# Fitting a nanobody to a rust fungus protein

A phenylalanine on a helix, with a leucine beside it and an aspartate one turn away, marks the site studied here on a DUF4219 domain-containing protein from Austropuccinia psidii MF-1.

Target sequence: MLEKSTETKELNIPTLDGSNYSQWHIRMKIHLQSKDLLDVCEKPLSEDANTTAASKWKKASHEAINIIISRISDRVFLEVVNPTTTEKADLLWSKIKNQYASV

Starting nanobody: EVQLVESGGGLVQPGGSLRLSCAASDYTSSFKAMGWYRQAPGKGREFVAAIDRDGSTFYADSVKGRFTISRDNSKNTVYLQMNSLRAEDTAVYYCAALSRRNGGRLYWGQGTQVTVSS

Backbone model:
């Protein structure tokens, strides 16, 4: 069994399937916050960021993306993952919200 | 190493039809799904349609009823039949294949241009 995917499963984060955004969102948000990854999901990289800050943002962004996509269904994956959202956690997070937050 | 090669793009008048094809060079891995995305100039790449290993199909709302995705079970090939084309369908169309190893990844083709113009 994969220990990394087991971690998010053990926190009872459901797999997002388009009908359970509210349940998925609150648990995923808590999990990301506990790992200090929520800020990169909610805020874009600052236009004033130096090279070091940009590198740290990108690393945190990729880590957040990996956690998020581990708990979305194949259907949701196909609709929200693209070359832009796989590089920027804030864009993936907002894309999921825009697609699934309304009932 | 996965290579996806699209074909079938071109110039067509509104109301016309095109059929896109995508051939995968390596089918040793069990892709969960294959599909099509598109990108108009100045816009993001958006999902169009996909078909999974079980034959279930998924469509963006903007193309439902006009586009049909299918797969040749004997080949590593998926097709997109595009009917009733509109100017808003003008884009580069990309084939993609989904692997869920390591959380998930889309492998992308080079793209084929579809232009709908009167």
């Amino acid at each position: 069994m994969l220990e990394k995917s087991t971690e998010t499963k053990e926190l009872n984060i459901p797999t997002l399937d388009g009908s359970n955004y509210s349940q998925w969102h609150i648990r995923m948000k808590i999990h990301l916050q506990s790992k200090d990854l929520l800020d990169v999901c909610e805020k874009p990289l600052s236009e004033d960021a130096n090279t070091t800050a940009a590198s740290k943002w990108k690393k945190a962004s990729h880590e957040a993306i990996n956690i998020i996509i581990s708990r979305i269904s194949d259907r949701v994956f196909l609709e929200v993952v693209n070359p832009t959202t796989t590089e920027k956690a804030d864009l993936l997070w907002s894309k999921i919200k825009n697609q699934y937050a309304s009932v | 190493e996965v290579q996806l090669v699209e074909s079938g793009g071109g110039l067509v008048q509104p109301g016309g039809s095109l059929r896109l094809s995508c051939a995968a060079s390596d089918y040793t891995s069990s892709f969960k799904a294959m599909g099509w995305y598109r990108q108009a100039p100045g816009k993001g790449r958006e999902f169009v349609a996909a078909i999974d290993r079980d034959g279930s199909t998924f469509y963006a709302d903007s193309v439902k009823g006009r586009f049909t995705i299918s797969r040749d079970n004997s080949k590593n090939t998926v097709y997109l039949q595009m009917n009733s084309l509109r100017a808003e369908d003008t884009a580069v169309y990309y084939c993609a294949a989904l692997s869920r190893r390591n959380g998930g990844r889309l492998y992308w083709g080079q793209g084929t241009q579809v232009t709908v113009s009167s």

Every structure and binding outcome below is computed; nothing is measured. Numbering is sequential along each chain, without an antibody scheme.

At the start, binder L98, R100 and L106 in CDR3 surround that phenylalanine, target F77. R100 also forms a salt bridge with target D74 and hydrogen bonds to the backbone of target I69 and I72. Binder A33, Y37, F47, A50 and L98 cover target L78.

Each candidate edits the template, the best binder so far.

## Candidate 1

Q: What follows from F58→H + L98→M + R100→K + G103→V?

A: Predicted binding is much weaker, with no reliable pose. Lysine keeps the charge that suits target D74, but probably cannot reproduce arginine's backbone hydrogen bonds as well. The other edits may share the blame.

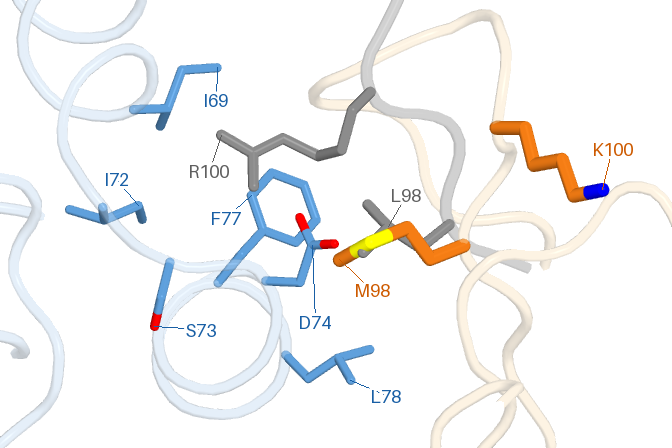
Binder L98→M + R100→K near target I69, D74 and F77, with old side chains gray, new ones orange and target residues blue. In every panel, a dashed line is a polar contact in that particular model; the discussion ignores those that don't recur across predictions.

## Candidate 2

Q: How does A50→L + F58→L + G103→R + G104→D fare?

A: The modelled interaction gets far weaker, and placement becomes uncertain. In the template, CDR2's A50 meets target L78, while both CDR3 glycines graze target I69 and F77. Bulk or charge may fit poorly against these nonpolar residues.

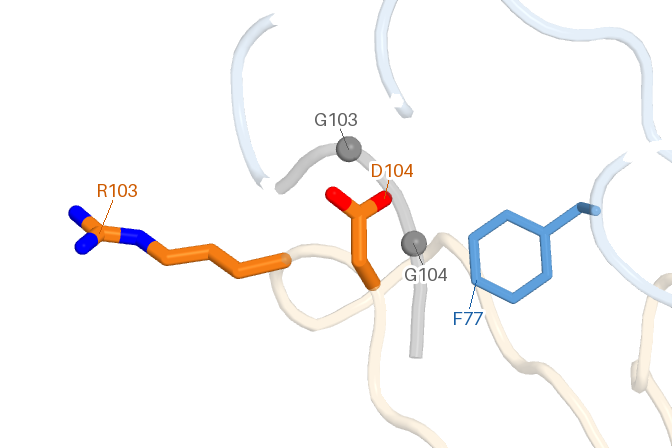
Binder G104→D + G103→R laid onto the template's pose, near target F77.

## Candidate 3

Q: What does R105→V do in CDR3?

A: It is predicted to be very harmful, leaving no dependable pose. R105 only brushes target F77, so its contacts do not explain the loss.

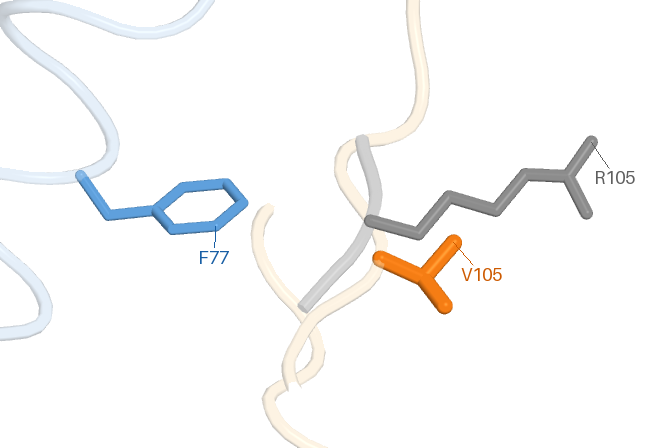
Binder R105→V beside target F77.

## Candidate 4

Q: What does K32→N do in CDR1?

A: Predicted binding is stronger, and N32 enters the template. Lysine rests against target D74, whereas the shorter, neutral asparagine hardly reaches it. A positive charge seems unnecessary here, though the contacts leave the gain unexplained.

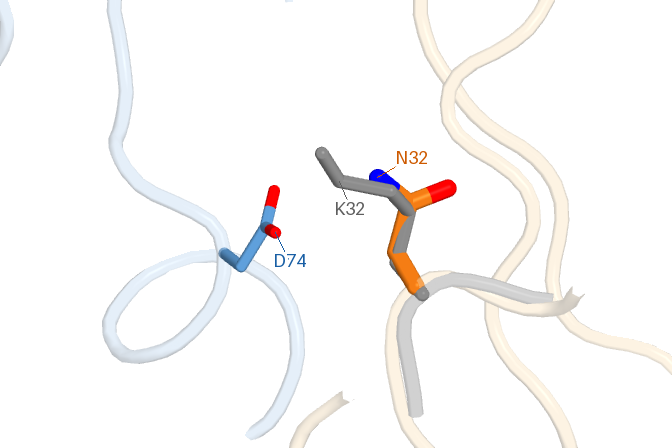
Binder K32→N beside target D74.

## Candidate 5

Q: What about N32→S + F58→M + L98→F + R100→T?

A: Predicted binding is far weaker, and no convincing complex emerges. Threonine lacks the charge and reach with which R100 engages target D74 and the nearby backbone, a plausible cause that is not isolated.

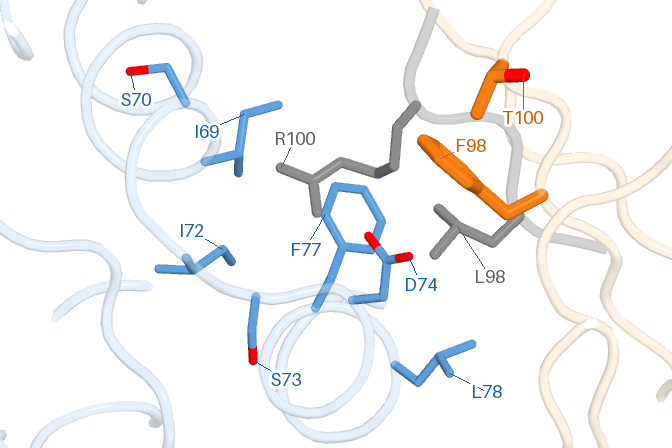
Binder R100→T + L98→F laid onto the template's pose, near target I69, D74 and F77.

## Candidate 6

Q: How does N32→D + A33→K + F58→V + G103→Y compare?

A: The set is predicted to be very harmful, and the pose is unresolved. Aspartate might repel target D74, while lysine puts a long, charged chain where alanine meets target L78.

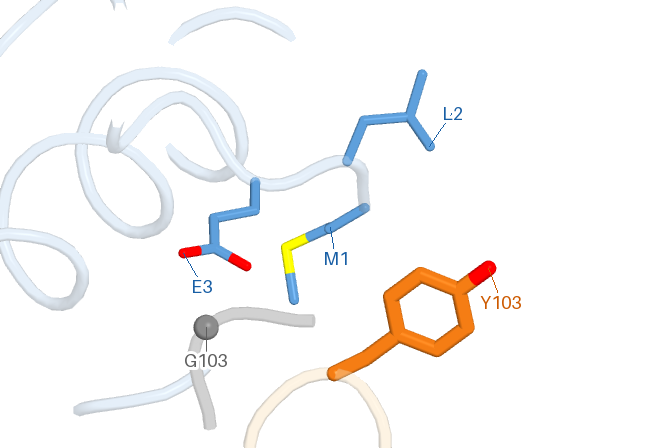
Binder G103→Y laid onto the template's pose, near target M1, L2 and E3.

## Candidate 7

Q: What happens with R100→I + N102→I + G103→H + R105→Y, all in CDR3?

A: The modelled interaction gets much weaker, without a trustworthy pose. Isoleucine's side chain can supply neither R100's salt bridge nor its hydrogen bonds. Losing R105, costly in candidate 3, may contribute.

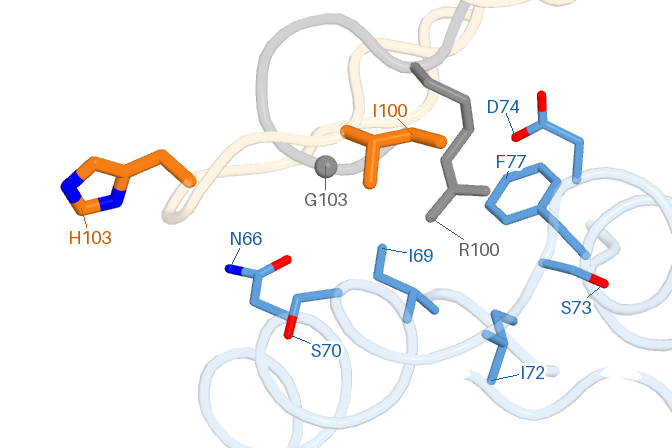
Binder R100→I + G103→H near target I69, I72, D74 and F77.

## Candidate 8

Q: What does G104→M do in CDR3?

A: Predicted binding is much weaker. Methionine lies against target I69 and F77, which glycine only skims, but binder R100 loses its hydrogen bond to I69 and its contact with F77. The long side chain may crowd the arginine.

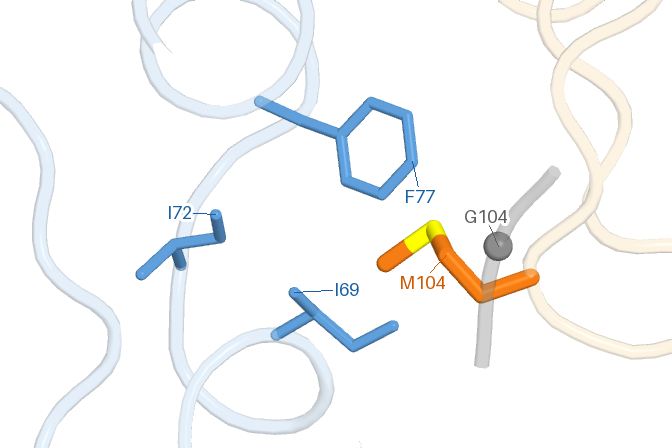
Binder G104→M near target I69, I72 and F77.

## Candidate 9

Q: What follows from N32→F + F58→L + L98→T + G103→R?

A: The modelled interaction gets weaker. The pose shifts: L58 spans target R75, V76 and E79, and R103 hydrogen bonds to target N66. However, T98 lacks leucine's contact with target D74, and binder L106 leaves target F77 and V81. The new contacts apparently fail to repay the losses.

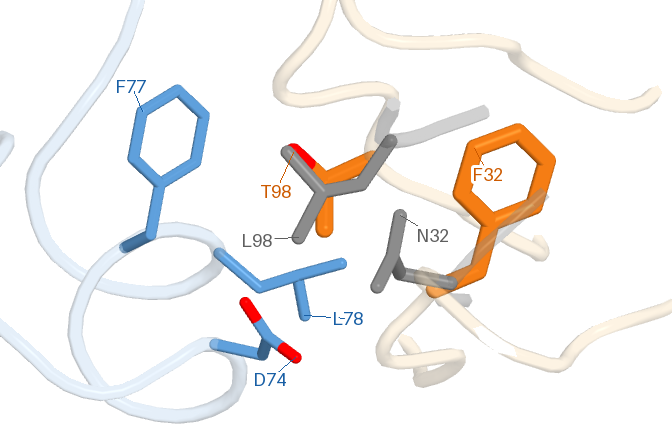
Binder L98→T + N32→F near target D74, F77 and L78.

## Candidate 10

Q: How does N32→I + F58→P + R100→W + G103→L fare?

A: It is predicted to be very harmful, with no settled placement. Tryptophan cannot form a salt bridge with target D74, and proline may distort the binder strand facing target R75.

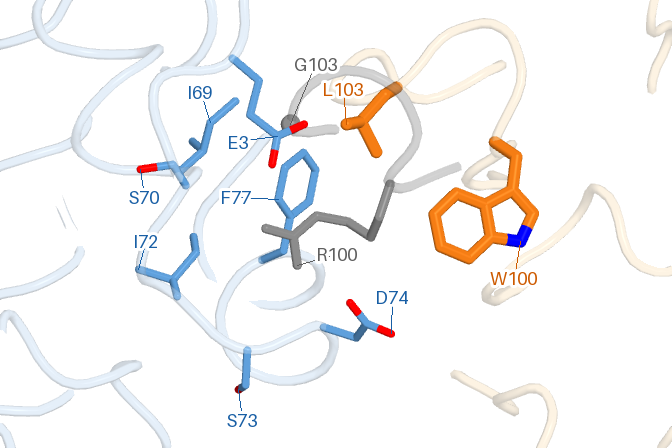
Binder R100→W + G103→L laid onto the template's pose, near target I69, D74 and F77.

## Candidate 11

Q: What about F58→L + L98→I + R100→K + N102→S?

A: Predicted binding is far weaker. K100 keeps the salt bridge to target D74 but loses the backbone hydrogen bonds to I69 and I72. The binder shifts, and its L106 leaves target F77 and V81. Charge alone seems insufficient at position 100, though the accompanying edits blur that inference.

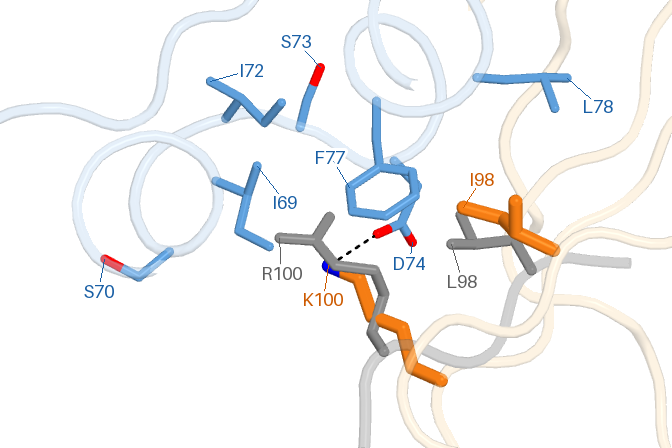
Binder R100→K + L98→I near target I69, I72, D74 and F77.

## Candidate 12

Q: What does L106→F do in CDR3?

A: The modelled interaction gets much weaker. Leucine covers target F77 and V81. Phenylalanine is also hydrophobic, but yields no reliable pose from which to read a cause.

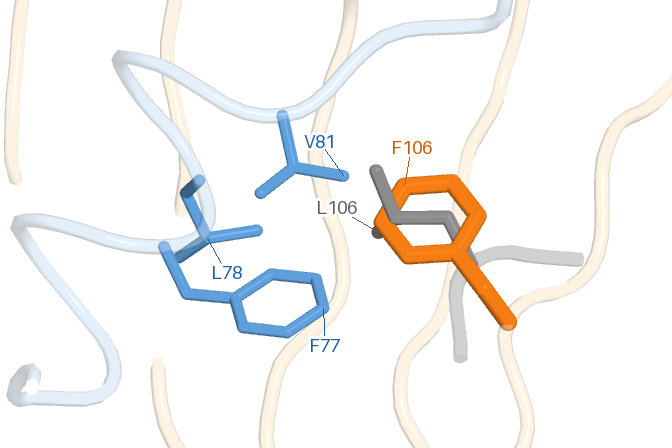
Binder L106→F laid onto the template's pose, near target F77, L78 and V81.

## Candidate 13

Q: How does N32→R + A33→M + A50→F + L98→Y compare?

A: Predicted binding is much weaker, and the complex is poorly defined. Binder positions 33, 50 and 98 all border target L78, so enlarging them together probably leaves it too little room.

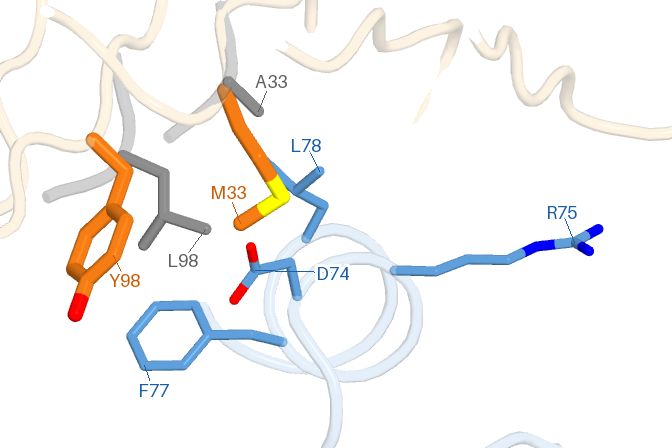
Binder L98→Y + A33→M laid onto the template's pose, near target D74, F77 and L78.

## Candidate 14

Q: What happens with G104→T?

A: It is predicted to be very harmful. Threonine settles against target I69 and F77, but binder R100 loses target F77 and binder L106 loses target V81. The surrounding loop may accommodate the added side chain poorly.

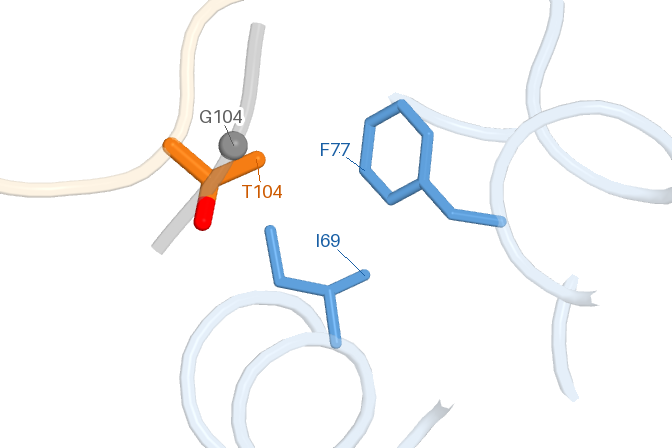
Binder G104→T beside target I69 and F77.

## Candidate 15

Q: What follows from T28→I + F58→W + G104→T + L106→F?

A: The modelled interaction gets stronger, and all four edits enter the template. In CDR2, the broader W58 keeps target R75 and adds L78 and E79. T104 meets target I69 and F77, F106 covers F77 and V81, and CDR1's I28 makes no lasting contact. Binder R100 again loses F77, so that contact appears dispensable.

G104→T and L106→F are each predicted to be very harmful alone. Perhaps the larger F106 restores the V81 contact lost with T104, or W58 compensates. No single edit can take the credit.

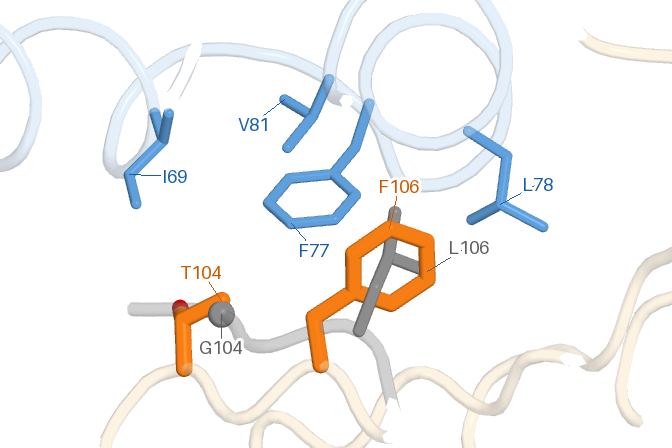
Binder L106→F + G104→T near target I69, F77 and V81.

## Candidate 16

Q: How does G35→D + A50→G + W58→Y + L98→Y fare?

A: Predicted binding is far weaker, with no credible pose. Aspartate may bury a charge, Y58 offers less surface than tryptophan, and Y98 may crowd target D74 and F77.

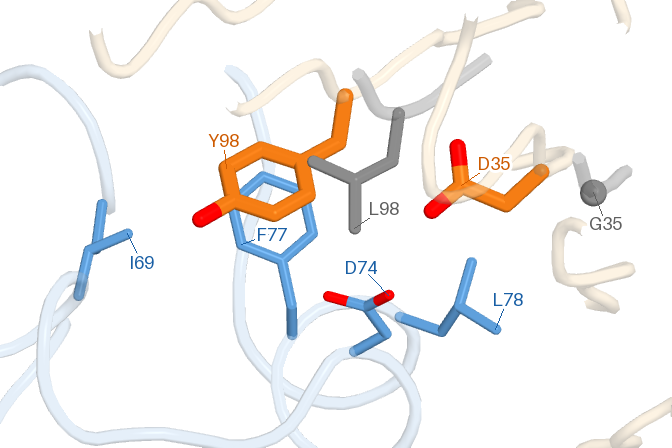
Binder L98→Y + G35→D near target D74, F77 and L78.

## Candidate 17

Q: What does T104→V do?

A: It is predicted to be harmless but no clear help, so the template keeps T104. Both side chains contact target I69 and F77, suggesting that their compact, branched shape matters more than threonine's hydroxyl.

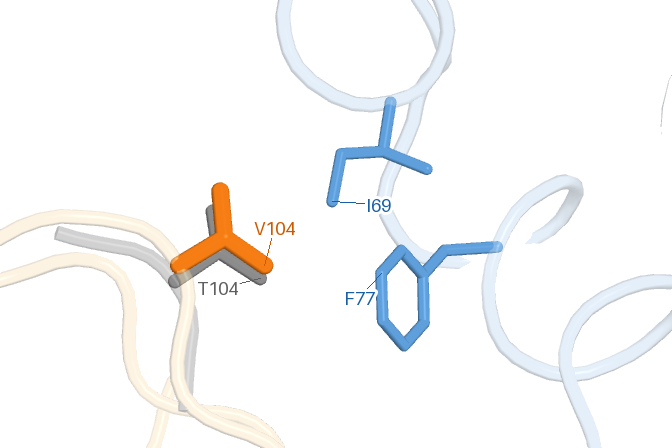
Binder T104→V beside target I69 and F77.

## Candidate 18

Q: What does G35→F do in CDR1?

A: The modelled interaction gets much weaker, and placement is uncertain. G35 has no consistent target contact to lose, so the cause may be a lack of room for the ring.

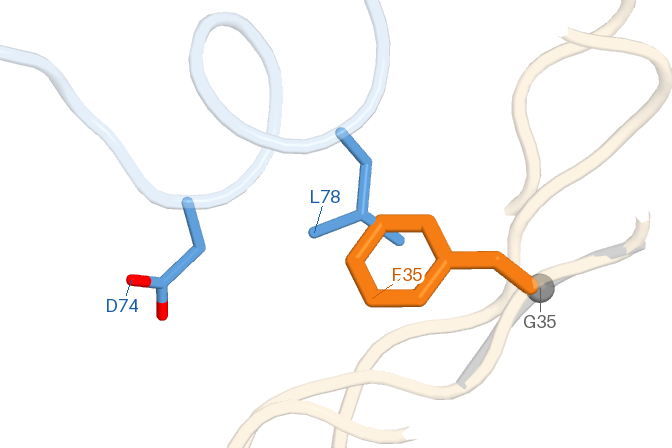
Binder G35→F laid onto the template's pose, near target D74 and L78.

## The resulting design

The best design is candidate 15: EVQLVESGGGLVQPGGSLRLSCAASDYISSFNAMGWYRQAPGKGREFVAAIDRDGSTWYADSVKGRFTISRDNSKNTVYLQMNSLRAEDTAVYYCAALSRRNGTRFYWGQGTQVTVSS

It carries T28→I + K32→N + F58→W + G104→T + L106→F. Predicted binding is much stronger than at the start, with moderate confidence in the interface. In this model, binder N32 hydrogen bonds to target D74.

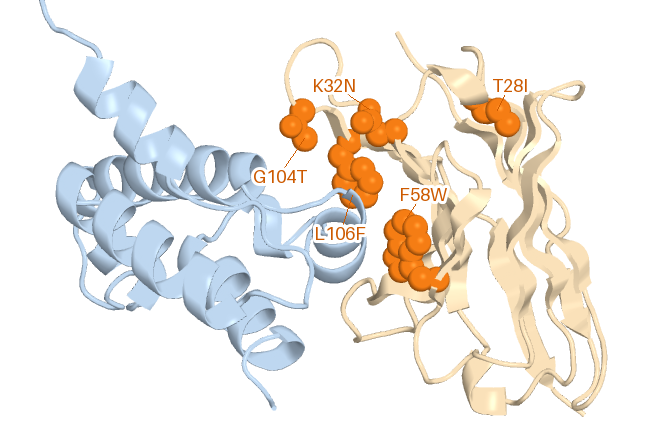
The final complex, with the target pale blue, the binder pale orange and side chains that differ from the start as orange spheres.

## What this target wants

The predictions favor arginine at binder position 100, pairing with target D74 while hydrogen bonding to the backbone of I69 and I72, and asparagine at binder position 32. Around target F77, they favor binder L98 and a compact threonine or valine at 104, in combination with F106 and W58. The binder's aromatic Y37, F47 and W58 cover target L78, while framework R45 and W108 meet target P83.

They disfavor R105→V, G35→F, and enlarging binder position 104 or 106 alone. Replacing R100 or adding bulk at A33 and A50 also looks risky, though that evidence comes only from combined edits.